Side-chain requirements for a nanobody against a DUF6527 family protein

A binder for this site on the DUF6527 family protein from Flavobacteriaceae must satisfy two kinds of chemistry at once. The target's strands present aromatic and aliphatic side chains that favor close, water-excluding packing, while neighboring loops carry carboxylates that need polar partners if buried.

Target sequence: MRALRNIIQNISTHFPWNRYTFRYVEDIPEYPARRILYIVGSIKSSWLLFFKCPCGCDKVIHLNLMEDESPRWSYTMIRNRVNIAPSIHRLKGCKSHFWIKKGRIIWCFH

Starting nanobody (VHH): EVQLVESGGGVVQPGGSLRLSCVASRIISRFRAMAWYRQTPGNQRDWLATIYVYGETYYADSVKGRFTVSRDNAKNTVYLQMNSLRPEDTALYYCRDGGSDYWGQGTLVTVSS

All structures and outcomes here are a computer model's predictions rather than laboratory measurements. Residues are numbered sequentially along each chain, without an antibody numbering scheme.

In the starting binder, CDR1 Arg32 forms a salt bridge with target Asp27, and Ala33 rests on target Trp47. In CDR2, Tyr52, Tyr54 and Glu56 gather around target His62, while Tyr58 meets target Pro71. Binder Tyr37, Trp47, Thr50 and Arg96 engage the acidic target loop around Asp68 and Glu69. Each mutant is built on and compared with the baseline, the best design so far, and its substitutions are kept only if it becomes the new baseline.

(1) The mutant p.Tyr52Phe + p.Tyr54Ile is predicted to weaken binding greatly. In the baseline, CDR2 Tyr52 packs against target Leu48 and His62, and Tyr54 against target Phe50, Val60 and His62. With one hydroxyl and the other ring removed, no reliable complex emerges, and either change could be responsible.

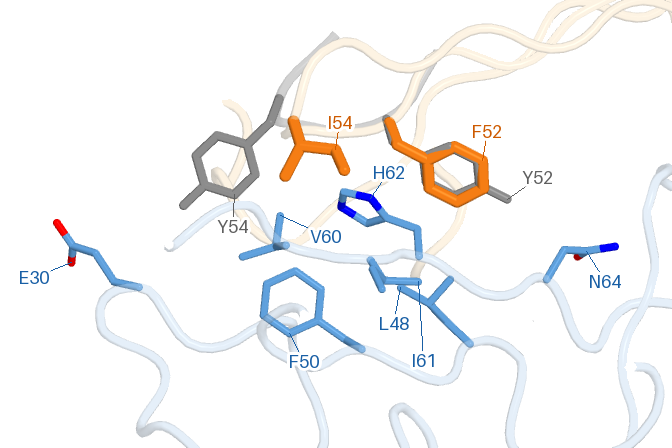
p.Tyr52Phe + p.Tyr54Ile overlaid on the baseline pose near target Leu48, Phe50, Val60 and His62, with old side chains gray, new ones orange and target residues blue. In every panel, a dashed line is a polar contact in that particular model; the text goes by what most predictions agree on, which may be fewer bonds.

(2) For p.Gly99Leu, the result is a predicted loss. CDR3 Gly99 only grazes target Trp47 and Met66, whereas leucine packs against that tryptophan. The added contact does not explain the loss, though a bulky, flexible side chain may be costly to accommodate here.

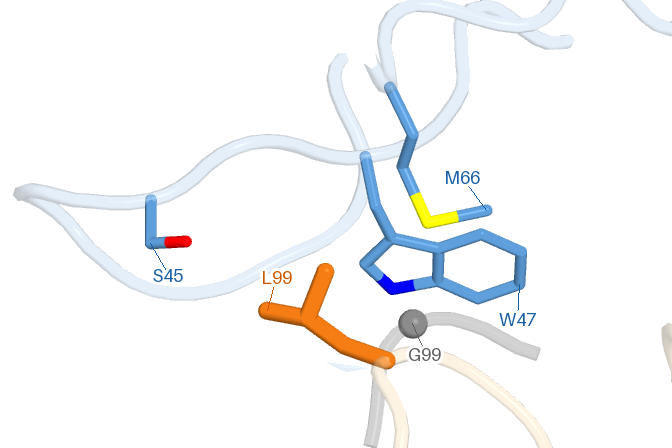
p.Gly99Leu beside target Ser45, Trp47 and Met66.

(3) The pair p.Tyr52Pro + p.Tyr54Met is computed to be unfavorable. The binder adopts a different pose, in which Pro52 only brushes target Asp27 and Ile28 and Met54 lies against target Glu30. Neither retains the tyrosines' contacts around target His62, suggesting that the rings help set the binder's orientation.

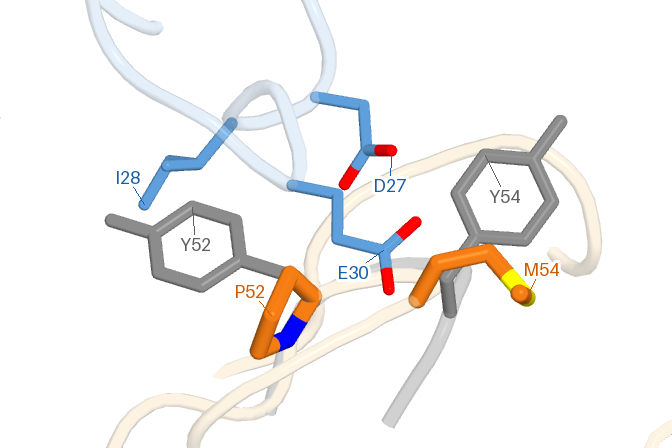
p.Tyr52Pro + p.Tyr54Met near target Asp27, Ile28 and Glu30, with the baseline binder overlaid on the mutant's pose.

(4) With p.Tyr54Met + p.Tyr58Met, the nanobody is much less likely to bind, by the model. These CDR2 tyrosines cover the target's Phe50 patch and Pro71, respectively, and without them the binder cannot be placed with confidence. Methionine is hydrophobic but may be a poor substitute for a flat, rigid ring at either position.

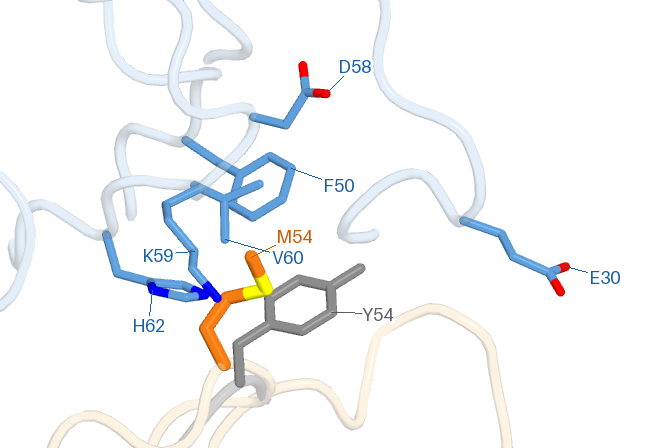
p.Tyr54Met overlaid on the baseline pose near target Phe50, Val60 and His62.

(5) Combining p.Ala33Leu + p.Arg96Asn gives a large predicted loss. CDR1 Ala33 normally lies against target Trp47, and CDR3 Arg96 pairs with target Asp68. The mutant has no dependable pose, which could reflect crowding by leucine, the missing positive charge, or both.

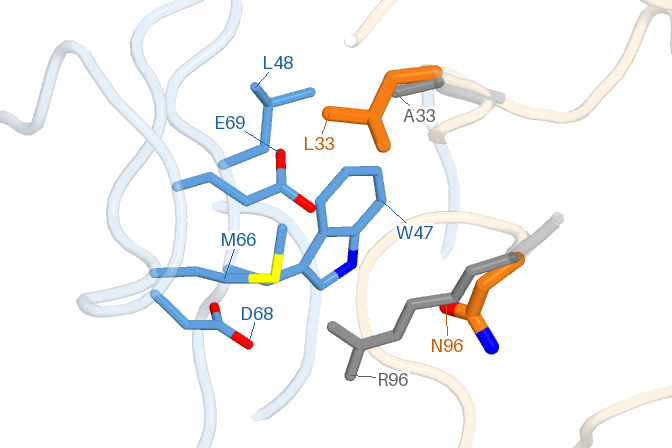
p.Ala33Leu + p.Arg96Asn overlaid on the baseline pose near target Trp47, Asp68 and Glu69.

(6) On its own, p.Thr50Pro is computed to be highly unfavorable. CDR2 Thr50 hydrogen-bonds to target Glu69 in the baseline, while the mutant yields no credible complex. Proline removes both the hydroxyl and the backbone amide hydrogen, so it may disturb the binder's local structure as well as the contact.

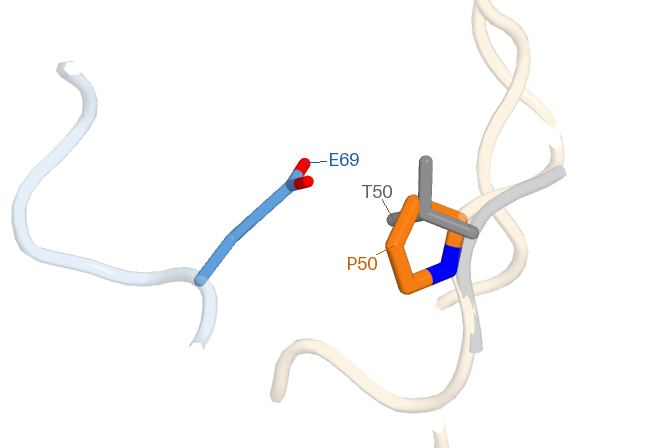
p.Thr50Pro overlaid on the baseline pose beside target Glu69.

(7) The mutant p.Ala33Val + p.Glu56Gly is predicted to weaken binding sharply. It enlarges the binder residue facing target Trp47 and deletes the CDR2 carboxylate that hydrogen-bonds to target His62. The model settles on no trustworthy arrangement, and the two effects cannot be separated.

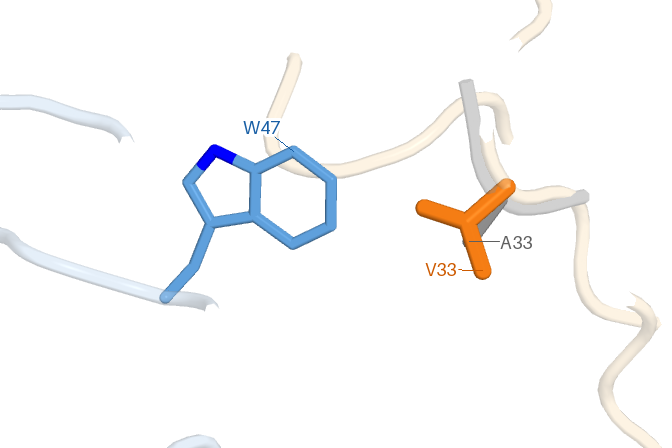
p.Ala33Val overlaid on the baseline pose beside target Trp47.

(8) For p.Tyr52Val, the predicted loss is large. The binder's ring no longer spans target Leu48 and His62, and the pose becomes uncertain. This single substitution shows that Tyr52 matters in its own right, probably because a short aliphatic group cannot fill the same space.

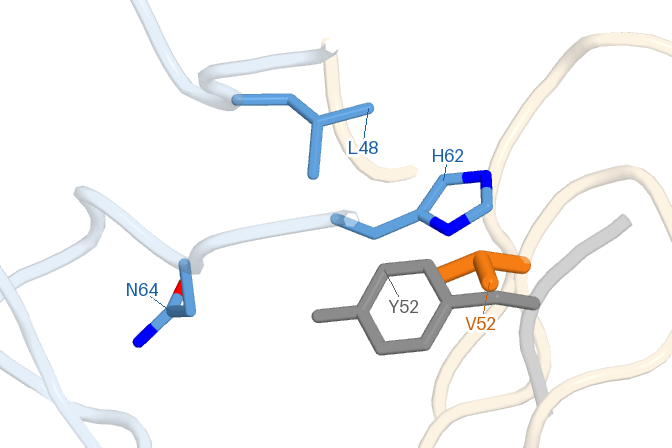
p.Tyr52Val near target Leu48, His62 and Asn64.

(9) The substitution p.Thr50Val leaves predicted binding essentially unchanged, so the baseline stands. Valine resembles threonine in shape but trades its hydrogen bond to target Glu69 for a glancing contact. That bond appears dispensable, which suggests that proline's cost at binder position 50 is structural.

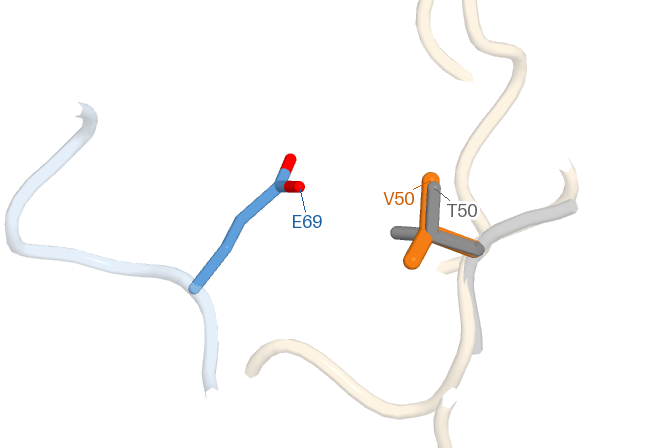
p.Thr50Val beside target Glu69.

(10) With p.Tyr52Ser + p.Tyr54Leu, binding is far less likely, by the model. Both CDR2 rings around target His62 disappear, and no convincing complex forms. Serine's hydroxyl and leucine's hydrophobicity together seem unable to replace the broad surface of the tyrosines.

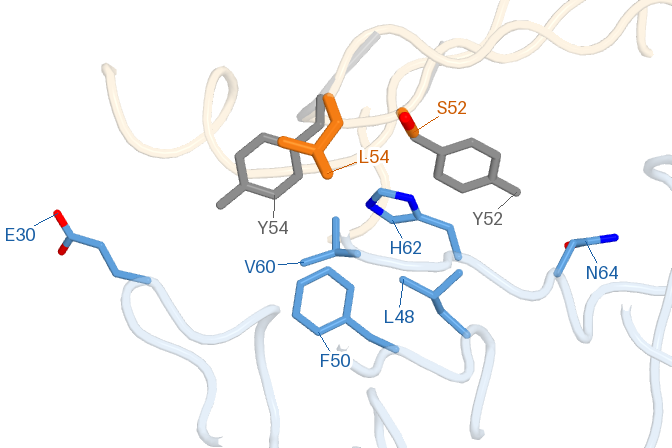
p.Tyr52Ser + p.Tyr54Leu overlaid on the baseline pose near target Leu48, Phe50, Val60 and His62.

(11) The substitution p.Arg32Tyr is predicted to strengthen binding and enters the baseline. This CDR1 position exchanges its salt bridge with target Asp27 for a faint contact with target Ile28. Binder Tyr52 also loses target Leu48, and Tyr54 loses target Phe50 and Val60. The contacts therefore do not account for the gain, although an uncharged residue may better suit the nearby hydrophobic surface.

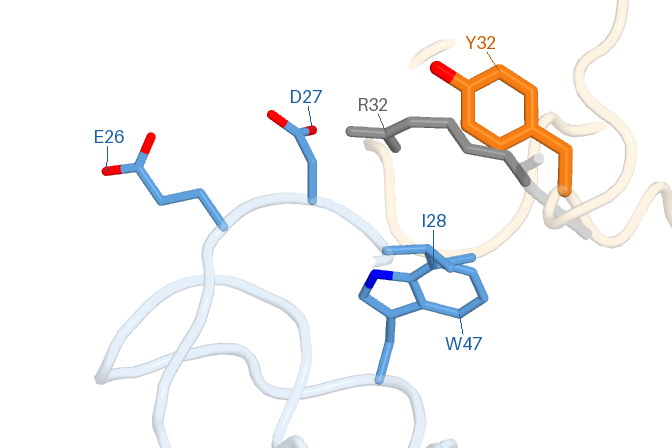
p.Arg32Tyr near target Glu26, Asp27, Ile28 and Trp47.

(12) The pair p.Phe31Ala + p.Tyr32Ile brings a predicted gain and becomes the baseline. Binder position 31 makes no persistent target contact before or after, but Ile32 settles among target Ile28, Val40, Trp47 and Leu48. Binder Tyr52 recovers target Leu48, Val53 meets target Ile28, and Tyr54 hydrogen-bonds to the backbone of target Pro29, while Tyr37 loses its packing against target Asp68. A branched aliphatic group plausibly suits this nonpolar cluster, though the change at position 31 may contribute.

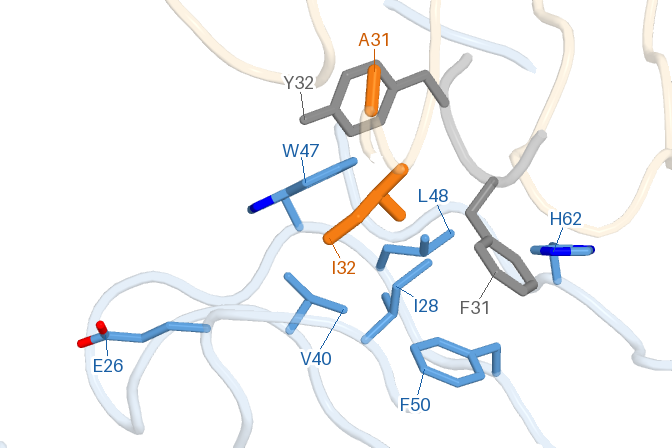
p.Phe31Ala + p.Tyr32Ile near target Ile28, Val40, Trp47 and Leu48.

(13) The mutant p.Tyr52Leu + p.Tyr54Met is computed to be strongly unfavorable. In this baseline, binder Tyr52 lies on target Leu48 and His62, while Tyr54 covers target Pro32, Phe50, Val60 and His62 and bonds to the target Pro29 backbone. The replacements offer neither rings nor hydroxyls and leave the pose unresolved, so the new CDR1 packing apparently cannot compensate.

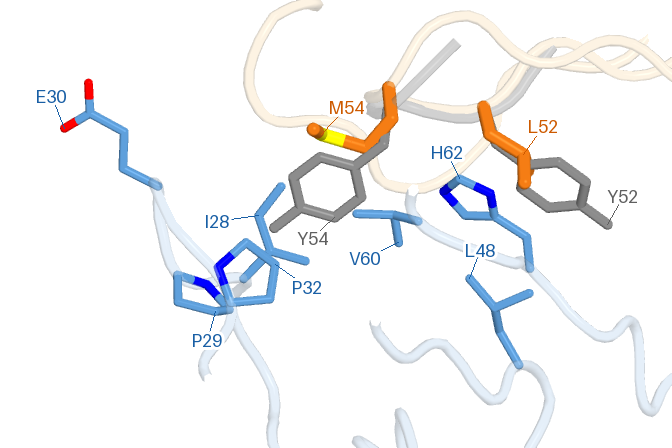
p.Tyr52Leu + p.Tyr54Met overlaid on the baseline pose near target Pro29, Pro32, Leu48, Val60 and His62.

(14) For p.Ile32Tyr, the outcome is a predicted loss. Tyrosine keeps target Ile28, Trp47 and Leu48, gives up Val40, and reaches Phe50 and His62, hydrogen-bonding to the latter. Binder Tyr37 regains target Asp68, but the links from Tyr52 to target Leu48, Val53 to target Ile28 and Tyr54 to the target Pro29 backbone vanish. This isolates isoleucine's advantage and suggests that the larger ring gains its contacts at the expense of CDR2.

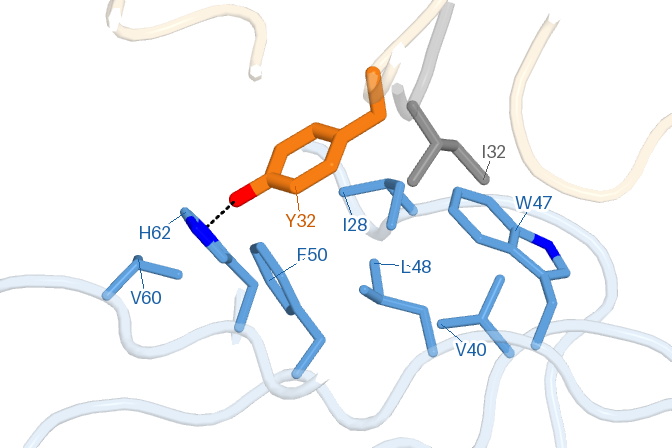
p.Ile32Tyr among target Ile28, Val40, Trp47, Leu48, Phe50 and His62.

(15) With p.Ala31Ile + p.Gly99Pro, the nanobody is more likely to bind, by the model, and both substitutions join the baseline. CDR1 position 31 still has no lasting target contact, while CDR3 Pro99 packs against target Trp47, which glycine only skims. Leucine also reaches that ring yet fares worse than glycine, so any benefit from proline may lie in its compactness and rigidity. An indirect effect of Ile31 is also possible.

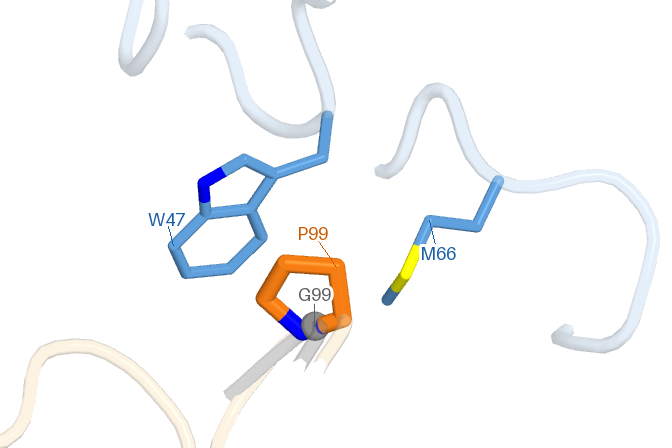
p.Gly99Pro beside target Trp47 and Met66.

(16) The pair p.Glu56Ser + p.Gly98Tyr is predicted to weaken binding severely. Binder Ser56 still packs against and hydrogen-bonds to target His62 but loses the bond to its backbone, which binder Tyr58 now makes. CDR3 Tyr98 packs against target Trp47 and Met66 and hydrogen-bonds to target Glu69, all of which glycine merely grazes. However, framework Tyr37 loses its hold on target Glu69, and the salt bridge from Arg96 to target Asp68 breaks. The added ring may displace the acidic loop's established partners.

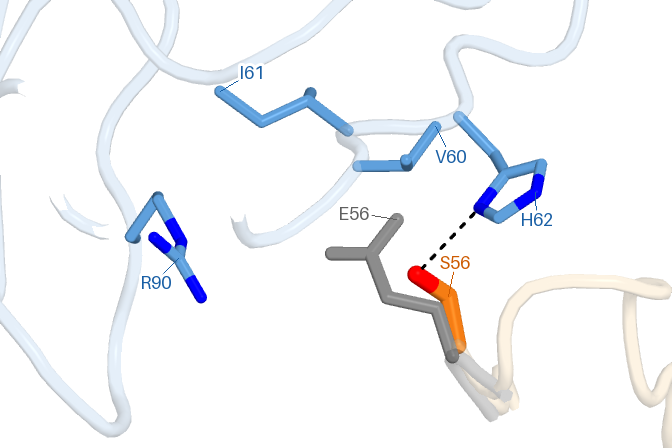
p.Glu56Ser near target Val60, Ile61, His62 and Arg90.

(17) The mutant p.Thr50Tyr + p.Tyr54His carries a large predicted loss. It places a bulky ring where binder Thr50 meets target Glu69, and a smaller, more polar one where Tyr54 spans target Pro29 and the Phe50 patch. No reliable pose results, and crowding or poorer coverage could each be the cause.

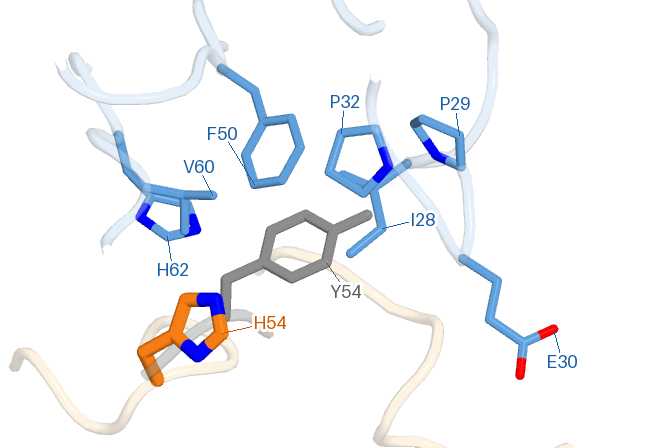
p.Tyr54His near target Pro29, Pro32, Phe50, Val60 and His62.

(18) Together, p.Glu56Asp + p.Pro99Gly are computed to be unfavorable. The shorter Asp56 keeps its packing and a hydrogen bond with target His62 but no longer bonds to that residue's backbone. Gly99 only brushes target Trp47 and Met66, while binder Tyr37 regains packing against target Asp68. Either the reduced reach or the loss of proline could explain the result.

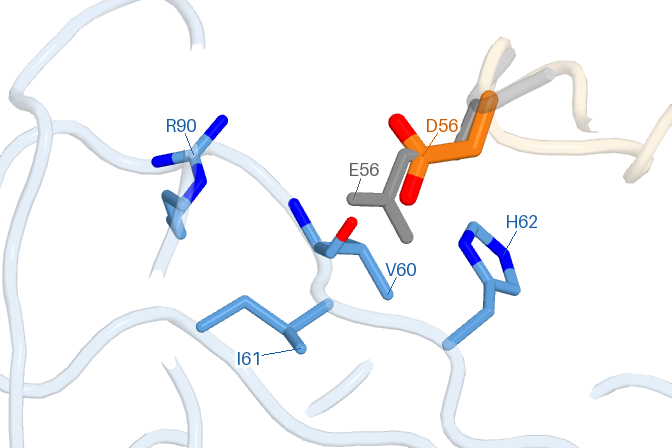
p.Glu56Asp near target Val60, Ile61, His62 and Arg90.

(19) With p.Tyr52Lys, the nanobody is much less likely to bind, by the model. A flexible, charged chain replaces the CDR2 ring on target Leu48 and His62, and no well-defined complex remains. Like the valine mutant, this points to a need for broad aromatic packing.

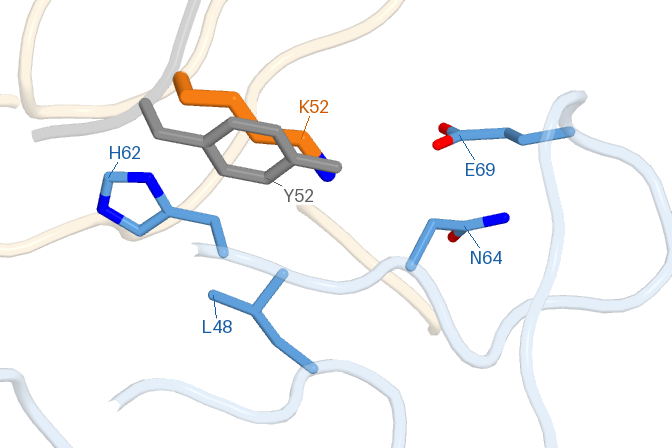
p.Tyr52Lys near target Leu48, His62, Asn64 and Glu69.

The best design overall is mutant 15, which differs from the start by p.Phe31Ile + p.Arg32Ile + p.Gly99Pro. Its interface is modelled with confidence, and its predicted gain over the starting nanobody is large.

Final nanobody: EVQLVESGGGVVQPGGSLRLSCVASRIISRIIAMAWYRQTPGNQRDWLATIYVYGETYYADSVKGRFTVSRDNAKNTVYLQMNSLRPEDTALYYCRDGPSDYWGQGTLVTVSS

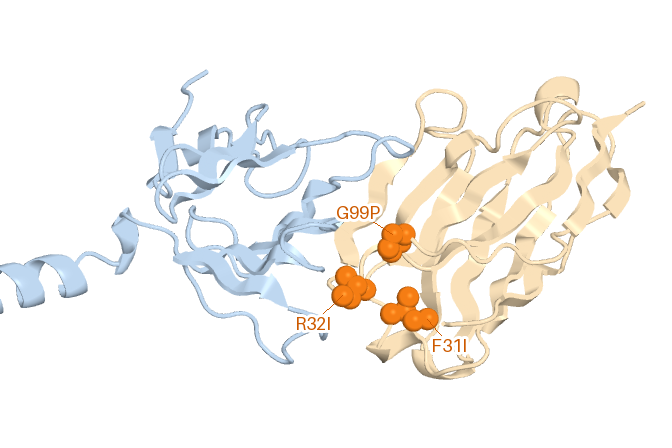
The whole final complex, with the target pale blue, the binder pale orange and side chains that differ from the start shown as orange spheres.

Against the target's hydrophobic face, the predictions favor isoleucine at binder position 32, contacting target Ile28, Val40 and Trp47, over tyrosine or the original charged arginine. They also favor tyrosines at binder positions 52 and 54 around target Leu48, Phe50 and His62. The evidence is direct for Tyr52, whereas Tyr54 is only ever replaced alongside another residue. Paired substitutions likewise give tentative support to a small Ala33 and a compact Pro99 against target Trp47, with Ile31 nearby, to Glu56 for its reach to the target His62 backbone, and to Tyr58 on target Pro71.

At the acidic loop, the favored design keeps framework Tyr37 and Trp47 on target Glu69 and a positively charged Arg96 at target Asp68, while binder position 50 accepts threonine or the similarly shaped valine. The predictions argue against proline at position 50, leucine at 99, nonaromatic residues at 52, and bulky additions whose new contacts come at the cost of their neighbors' contacts.